Target, a VRR-NUC domain-containing protein from the Terrabacteria group: MTLLEKEIEAMLRRHVHAMGGLFYKFVSPGNNGVPDRIAVLPGGRIWFIELKSDTGTPAALQEWQVEQLRKRGANAVFIQGKQEAIDWCVAHGIEWDQVKKAREEEGGDAR

Starting nanobody: QVQLVESGGGSVQAGGSLRLSCAASGTTSLIYTMGWFRQAPGKEREGVAALYTKINSTYYADSVKGRFTVSLDNAKNTVYLQMNSLKPEDTALYYCAATKRFAARFRVSEKNYYWGQGTQVTVSA

Modelled complex:
Amino acid sequence: MTLLEKEIEAMLRRHVHAMGGLFYKFVSPGNNGVPDRIAVLPGGRIWFIELKSDTGTPAALQEWQVEQLRKRGANAVFIQGKQEAIDWCVAHGIEWDQVKKAREEEGGDAR
Amino acid sequence: QVQLVESGGGSVQAGGSLRLSCAASGTTSLIYTMGWFRQAPGKEREGVAALYTKINSTYYADSVKGRFTVSLDNAKNTVYLQMNSLKPEDTALYYCAATKRFAARFRVSEKNYYWGQGTQVTVSA
Repeated sequence: MTLLEKEIEAMLRRHVHAMGGLFYKFVSPGNNGVPDRIAVLPGGRIWFIELKSDTGTPAALQEWQVEQLRKRGANAVFIQGKQEAIDWCVAHGIEWDQVKKAREEEGGDAR
Repeated sequence: QVQLVESGGGSVQAGGSLRLSCAASGTTSLIYTMGWFRQAPGKEREGVAALYTKINSTYYADSVKGRFTVSLDNAKNTVYLQMNSLKPEDTALYYCAATKRFAARFRVSEKNYYWGQGTQVTVSA
């Protein structure tokens, strides 16, 4: 069973917020294939994120856009599926299960 | 593309140390994850240690935590694996690997790895 991309996005956003970050949709009119999410982490660290479901594959233009960002030193990443989203948050110093449980106990209202 | 050249394998007695090196060349600026796998006879290839070139974070398999250290020399595009307190169970063919993807748990199931040729590490009792 694959997790829908919107559910993965919501989980990622909650965990980014819990670690003190911001999570935005990103739109660049006229520039197809740019990553469609931005995470701003504590310390001013900005990440361009292309989010995919478990069965999704990056389109060639999306891959090209990530490569262009990386060639200029920007942080850009593909995150595919729930487990990669969890692991990406953990690599940035947050425990997924504890944060998820705490938010559910508080009623889950994200700001 | 990316080429990986490994060195540093050999034979040591239990309790000894070895340092593996892996020099990367080619389009290395696009690499996000680098590290080491190993494969013992009769076992599946497993991730040992990795670092993520764009964040200050590393991965270690539970069996090597506290004994192995992965590091990167950016000037030389070389990743190292310092292996201390070696045990016979560490005997394996060690492979350097790199990918453009975020390979968080450094699992072999990822399909986008560039591979080195492997270097043998043998630890005798």

The site spanned a target helix bearing E67, R70 and K71, strands bearing W47, V77 and F78, and a helix running through E84, D87, W88, A91 and H92. All three of the nanobody's CDR loops reached it. Both chains are numbered sequentially, without an antibody numbering scheme, and mutations always belong to the binder.

Every structure and outcome here was computed by a model, and none was measured in an assay. Each trial mutated the template, meaning the best design so far, and was compared with it.

## Trial 1: L30A, S57R, K100R

Binder L30 in CDR1 lay against target E67 and K71, and S57 in CDR2 against A91. K100 in CDR3 formed a salt bridge with target E67. The predicted effect was negative, and the template stayed. The variant could not be placed reliably, though shortening L30 may have cost packing.

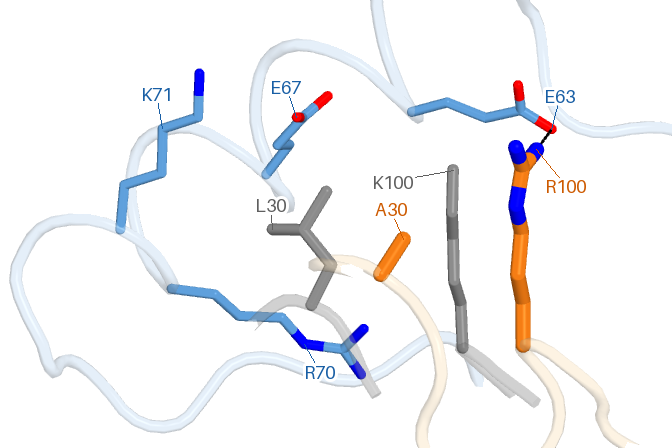
L30A and K100R near target E67, R70 and K71, with old side chains gray, new ones orange and target residues blue. Throughout, dashed lines are the polar contacts of just the one model drawn; the text follows the consensus of the predictions, so the two can differ.

## Trial 2: Y32K, Y52F, S57R

Binder Y32 in CDR1 rested on target W47, R70 and V77. In CDR2, Y52 grazed target A91 and S57 sat against it. The mutations were predicted to impair binding and were dropped. No dependable pose emerged, but lysine plausibly suited neither the hydrophobic patch nor the positive R70.

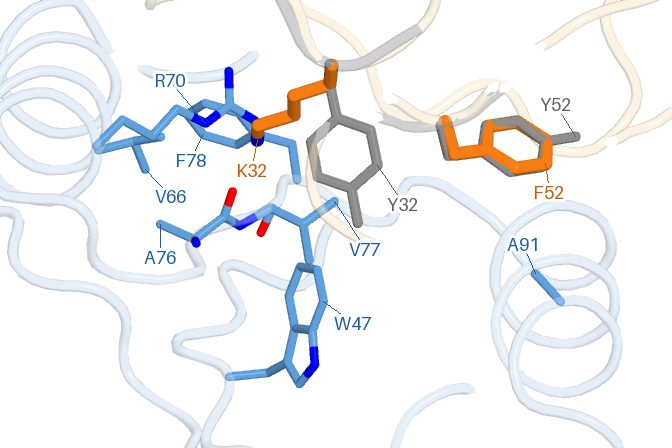
Y32K and Y52F, overlaid on the template's pose, near target W47, R70, V77 and A91.

## Trial 3: F102R, A104Y

Within CDR3, F102 leaned on target D87 and W88, and A104 on D87. Predicted affinity decreased, so the template was retained. The binding geometry was uncertain. Arginine might pair with an aspartate, but here it probably sacrificed aromatic packing against W88.

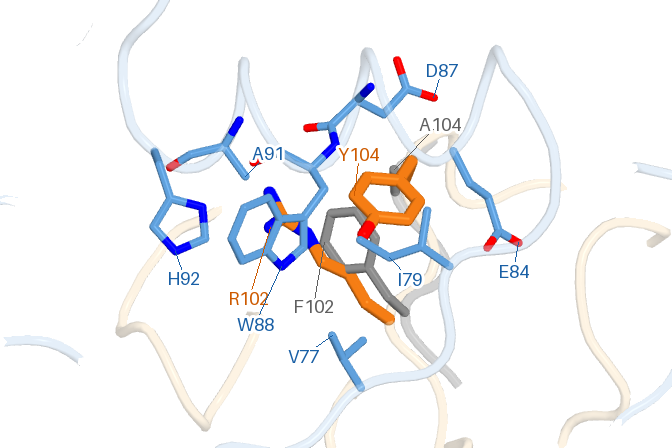
F102R and A104Y, overlaid on the template's pose, near target D87 and W88.

## Trial 4: Y52L, R101I, F102A

Binder Y52 brushed target A91, R101 lay on F78 and hydrogen-bonded to Q80, and F102 met D87 and W88. This combination was predicted to impair binding and was discarded. Without a trustworthy pose, one can only suspect that removing two long CDR3 side chains left too little contact.

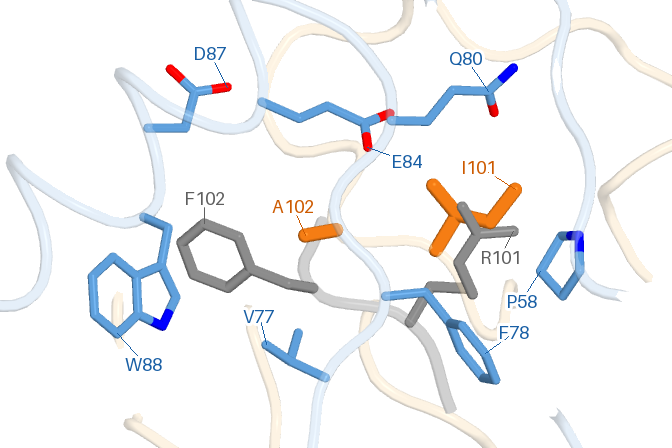
F102A and R101I near target F78, Q80, D87 and W88.

## Trial 5: Y52R, F102Y, R107N

Binder Y52 skimmed target A91 and F102 contacted D87 and W88, while R107 in CDR3 had no regular partner. The predicted effect was negative, leaving the template in place. The model settled on no clear pose. Both the charge at 52 and the hydroxyl at 102 may have been costly to bury.

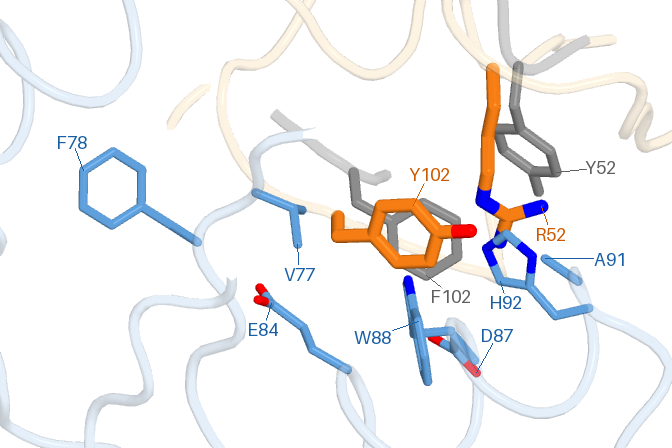
F102Y and Y52R near target D87, W88 and A91.

## Trial 6: L30S, K100R, F102Y

Binder L30 touched target E67 and K71, K100 paired with E67, and F102 sat against D87 and W88. Predicted affinity decreased, and nothing was kept. The pose was unresolved, so even the conservative K100R and F102Y could be neither blamed nor cleared.

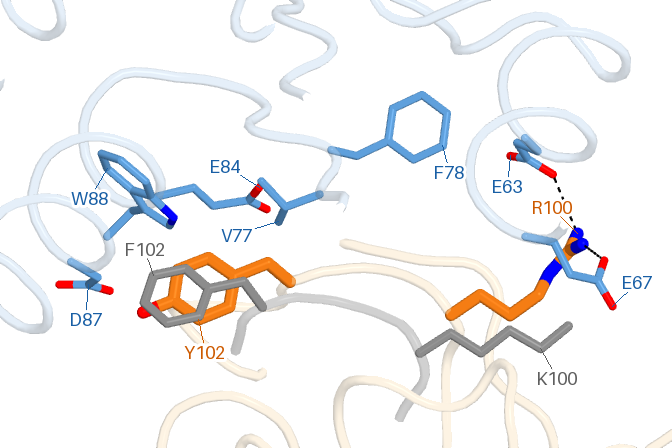
F102Y and K100R near target E67, D87 and W88.

## Trial 7: K54A, F102W

K54 in CDR2 made glancing contact with target W47 and N75, and binder F102 adjoined D87 and W88. The pair was predicted to impair binding and was set aside. No reliable placement was found. With smaller, larger and more polar replacements all appearing in losing variants, phenylalanine seemed closely fitted to position 102, although it was never mutated alone.

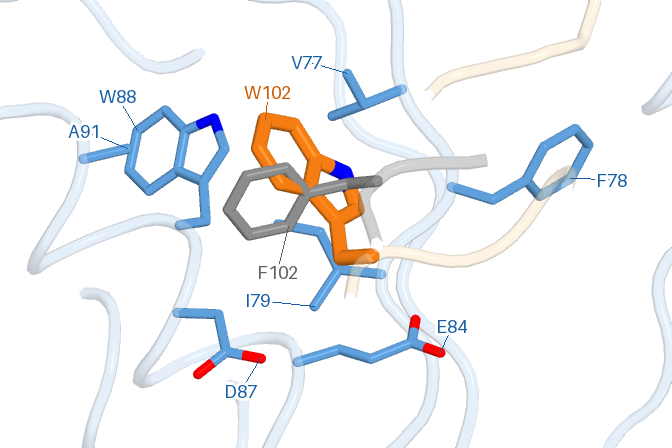
F102W near target V77, D87 and W88.

## Trial 8: Y32I, Y52F, A103I

Binder Y32 covered target W47, R70 and V77, Y52 only grazed A91, and A103 in CDR3 had no lasting contact. The predicted effect was positive, and this variant became the template.

I32 retained contact with target W47, F52 and the unchanged binder I55 now nestled against A91, and I103 brushed E84 and D87. Shedding the tyrosine hydroxyls may have let the loops settle onto nonpolar surface. Y52F had also appeared in trial 2, so its merit could not be judged apart from its companions.

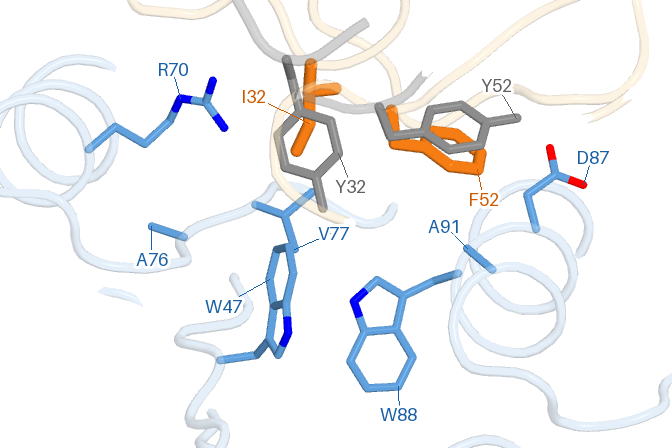
Y32I and Y52F near target W47, R70, V77 and A91.

## Trial 9: K54E, N112Y

Binder K54 now lay along target W47, while N112 in CDR3 had no consistent partner. Predicted affinity decreased sharply, and the template stood. The variant lacked a credible pose, leaving no contacts to show whether the charge reversal or the new ring mattered.

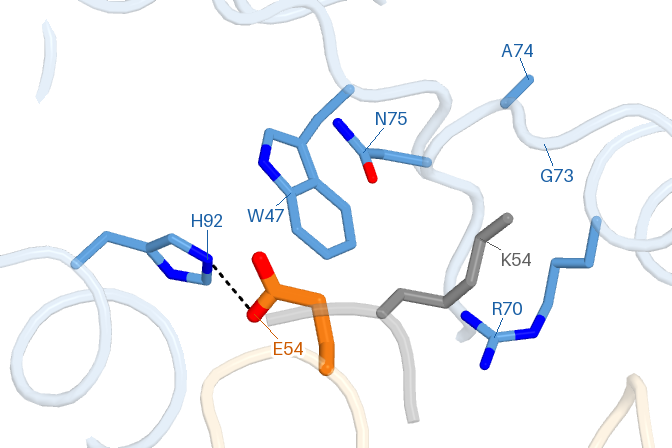
K54E near target W47, N75 and H92.

## Trial 10: S29F, S57Y, A104L

S29 in CDR1 scarcely reached target R70 and K71. Binder S57 touched A91 and hydrogen-bonded to its backbone, while A104 touched D87 and bonded to it through the binder's backbone. These mutations were predicted to improve binding, and all were carried forward.

F29 lay against target R70 and K71, whose long side chains offer a good surface for an aromatic ring. Y57 spread across V90 and A91, and L104 remained on D87. The wider packing apparently outweighed the lost hydrogen bonds, including that between binder R101 and target Q80.

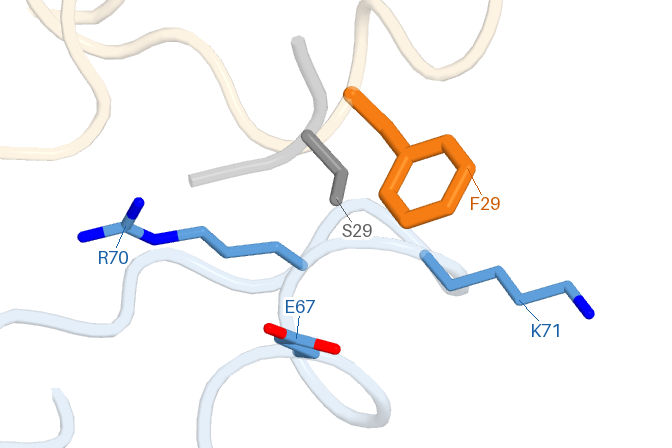
S29F near target E67, R70 and K71.

## Trial 11: R101S, L104I

In this template, binder R101 formed a salt bridge with target E84, and L104 rested on D87. The predicted effect was negative, so neither mutation was adopted. I104 reached target V90 and regained the backbone hydrogen bond to D87, but S101 made no stable contact. Losing the arginine's reach and charge probably cost more than was gained.

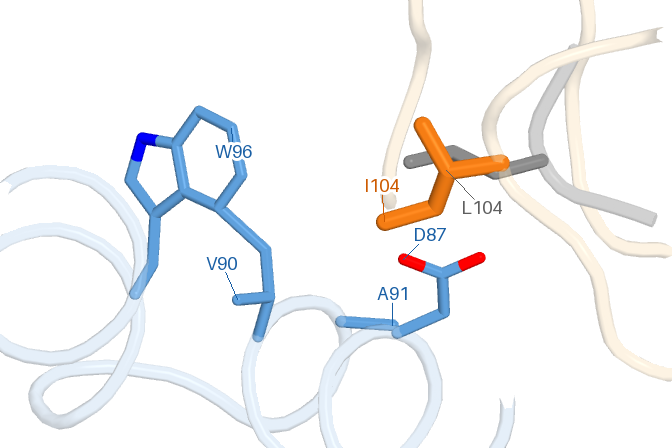
L104I near target D87, V90 and A91.

## Trial 12: F29N, Y57V, R101P

Binder F29 lay on target R70 and K71, Y57 covered V90 and A91, and R101 paired with E84. Predicted affinity decreased greatly, and the variant was dropped. Its placement was unreliable. Two rings and a charge had gone at once, and proline may also have distorted CDR3.

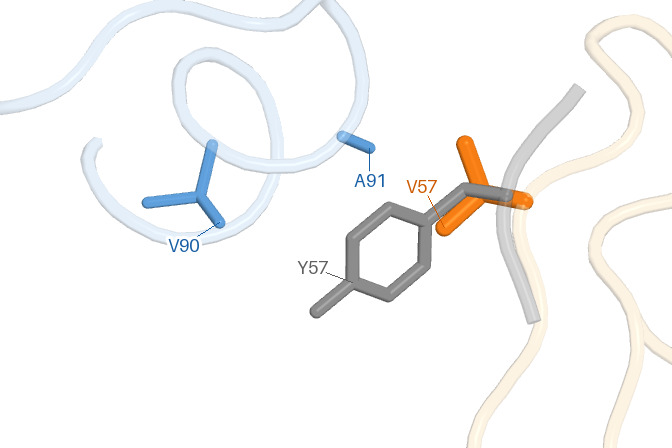
Y57V, overlaid on the template's pose, near target V90 and A91.

## Trial 13: L30D, Y57Q, L104F

Binder L30 contacted target E67 and made a backbone hydrogen bond to R70. Y57 sat on target V90 and A91, and L104 on D87. The set was predicted to impair binding, and the template held.

D30 gained a salt bridge with target R70 but brought its negative charge close to E67. Q57 only skimmed A91, while F104 touched D87 and V90. Repulsion and thinner packing at 57 likely offset the gains, a reminder to check every charged neighbor of a new salt bridge.

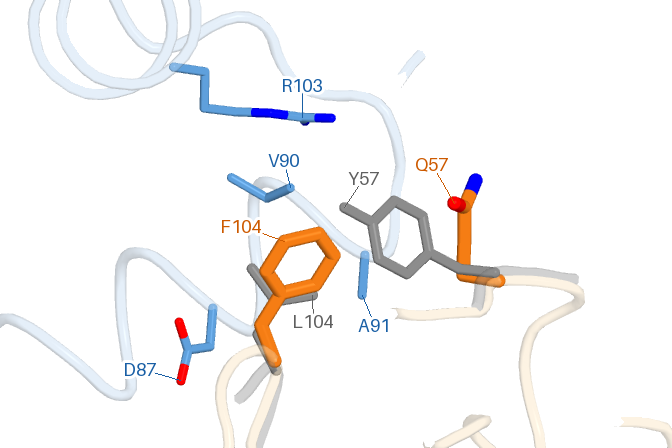
L104F and Y57Q, with the template overlaid on the new pose, near target D87, V90 and A91.

## Trial 14: N56G, N112Y

Neither N56 in CDR2 nor N112 in CDR3 regularly touched the target. The predicted effect was positive, making this the new template.

G56 made no steady contact, and Y112 just brushed target E63. The notable change was indirect: binder F52 extended onto target W47, W88 and H92, while I55 left W47 and L104 loosened from D87. Glycine's backbone freedom may have let CDR2 seat F52 more deeply. N112Y, also present in trial 9, was evidently tolerable in this setting.

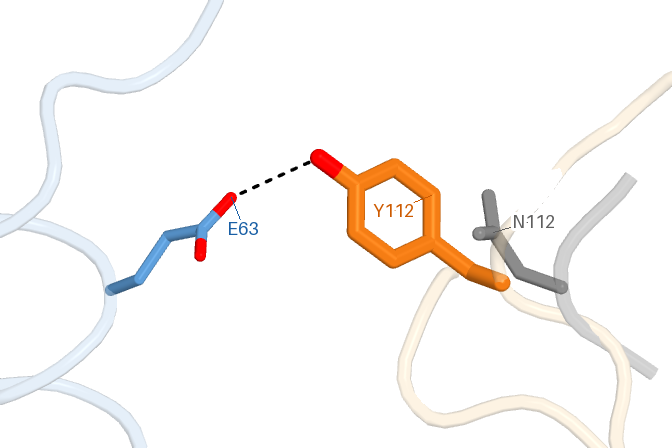
N112Y near target E63.

## Trial 15: I32L, K54E, I55N

Binder I32 touched target W47, R70 and V77. K54 lay along W47 and hydrogen-bonded to N75, and I55 sat against A91 and H92. Predicted affinity was essentially unchanged, so the template was kept.

L32 lost target W47 and binder F52 lost W88. However, E54 stayed on W47 and hydrogen-bonded to H92, while N55 bonded to the backbone of A91. Polar contacts seem to have compensated for reduced packing. Set beside trial 9, this suggested that the effect of K54E depended on context.

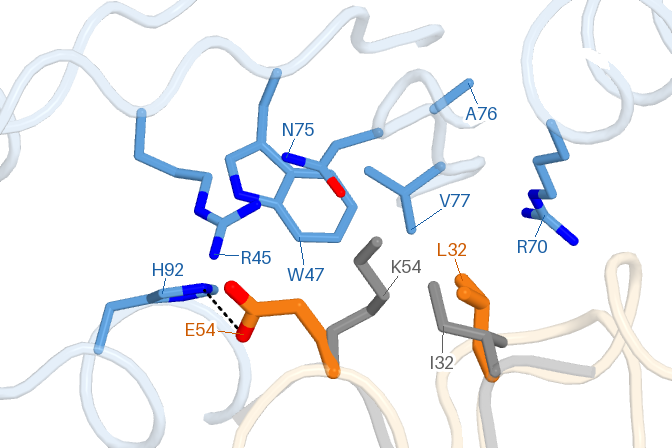
I32L and K54E near target W47, R70, N75 and H92.

## Trial 16: F29Y, I55L, Y57D

Binder F29 rested on target R70 and K71, I55 on A91 and H92, and Y57 on V90 and A91. The mutations were predicted to impair binding severely and were rejected.

Y29 and L55 kept their predecessors' partners, but D57 hardly reached V90 and A91. The pose shifted, taking binder I32 and F52 off target W47, and F52 off W88. A short, charged side chain probably suited the nonpolar patch at 57 poorly.

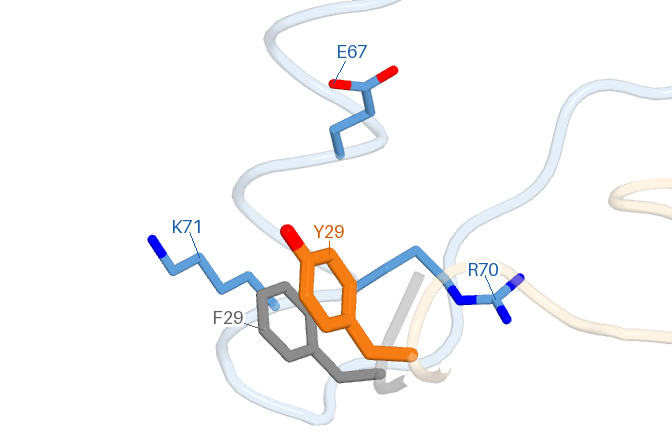
F29Y near target E67, R70 and K71.

## Trial 17: I32F, I55N, F102Y

Binder I32 met target W47, R70 and V77, I55 met A91 and H92, and F102 lay among V77, E84, D87 and W88. The predicted effect was strongly negative, and the template remained. No convincing pose was found. Since I55N had been tolerated in trial 15, crowding at 32 or the hydroxyl at 102 seemed likelier causes.

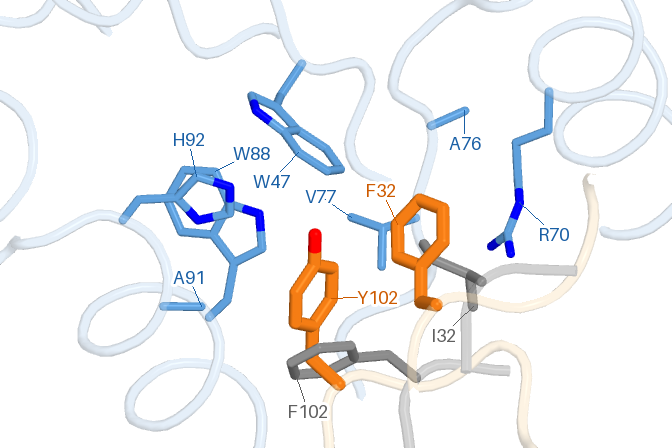
F102Y and I32F near target W47, R70, V77 and W88.

## Trial 18: L30A, L104F

Binder L30 lay against target E67 with its backbone bonded to R70, while L104 only grazed D87. Predicted affinity decreased steeply, and both mutations were discarded. The complex could not be modelled with confidence. Every replacement of L30 had come in a losing variant, hinting that its bulk mattered, but the same was true of L104F.

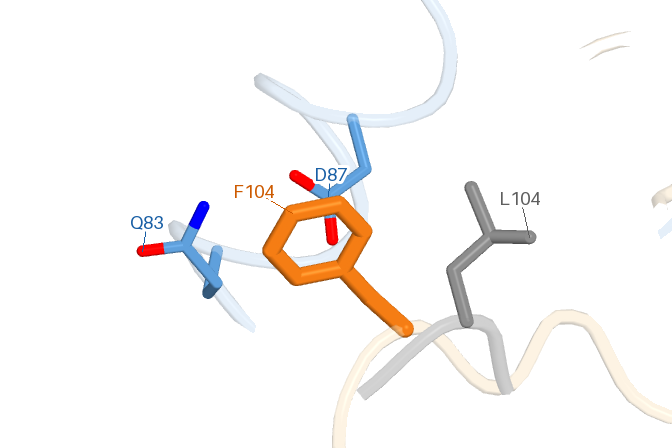
L104F, overlaid on the template's pose, near target Q83 and D87.

## Trial 19: F29Y, F52Y, Y57H

Binder F29 contacted target R70 and K71, F52 sat among W47, W88, A91 and H92, and Y57 covered V90 and A91. The predicted effect was markedly negative, so the template was unchanged.

Y29 kept its partners, but Y52 and H57 each retained only A91. The pose moved, and binder I32 and K54 lost target W47. A hydroxyl at 52 may not have fitted among the target's aromatic rings, though F29Y had now accompanied a shifted pose twice and could also have contributed.

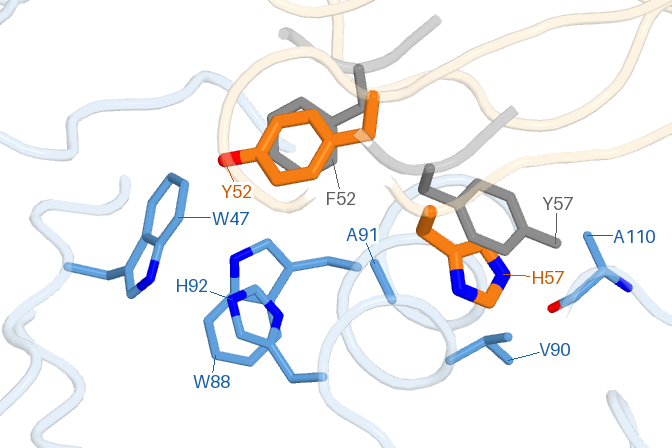
F52Y and Y57H near target W47, W88, V90, A91 and H92.

## What this target wants from a binder

The best design came from trial 14 and carried S29F, Y32I, Y52F, N56G, S57Y, A103I, A104L and N112Y. Its predicted binding was far better than the start's, with moderate confidence in the modelled interface.

Final nanobody: QVQLVESGGGSVQAGGSLRLSCAASGTTFLIITMGWFRQAPGKEREGVAALFTKIGYTYYADSVKGRFTVSLDNAKNTVYLQMNSLKPEDTALYYCAATKRFILRFRVSEKYYYWGQGTQVTVSA

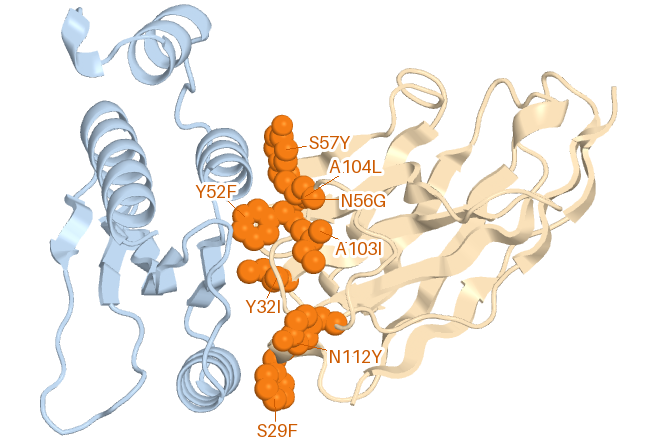
The final complex, with the target pale blue, the binder pale orange and side chains that differ from the start as orange spheres.

The predictions favored a hydrophobic center: phenylalanine at binder 52 against target W47, W88, A91 and H92, phenylalanine at 102 against V77 and W88, and an aliphatic side chain at 32. At the edges they favored F29 on target R70 and K71, L30 on E67, and Y57 across V90 and A91. Glycine at 56 may have helped indirectly, while 54 and 55 could accept polar alternatives.

In CDR3, the favored design paired binder K100, R105 and R107 with target E67, D87 and E84, respectively, and laid R101 against P58 and F78.

The predictions argued against replacing F102 or R101, shrinking L30 or Y57, placing charge at 32 or 57, and adding hydroxyls to the rings at 29 and 52. Because mutations were always tried in groups, each of these preferences remains an inference.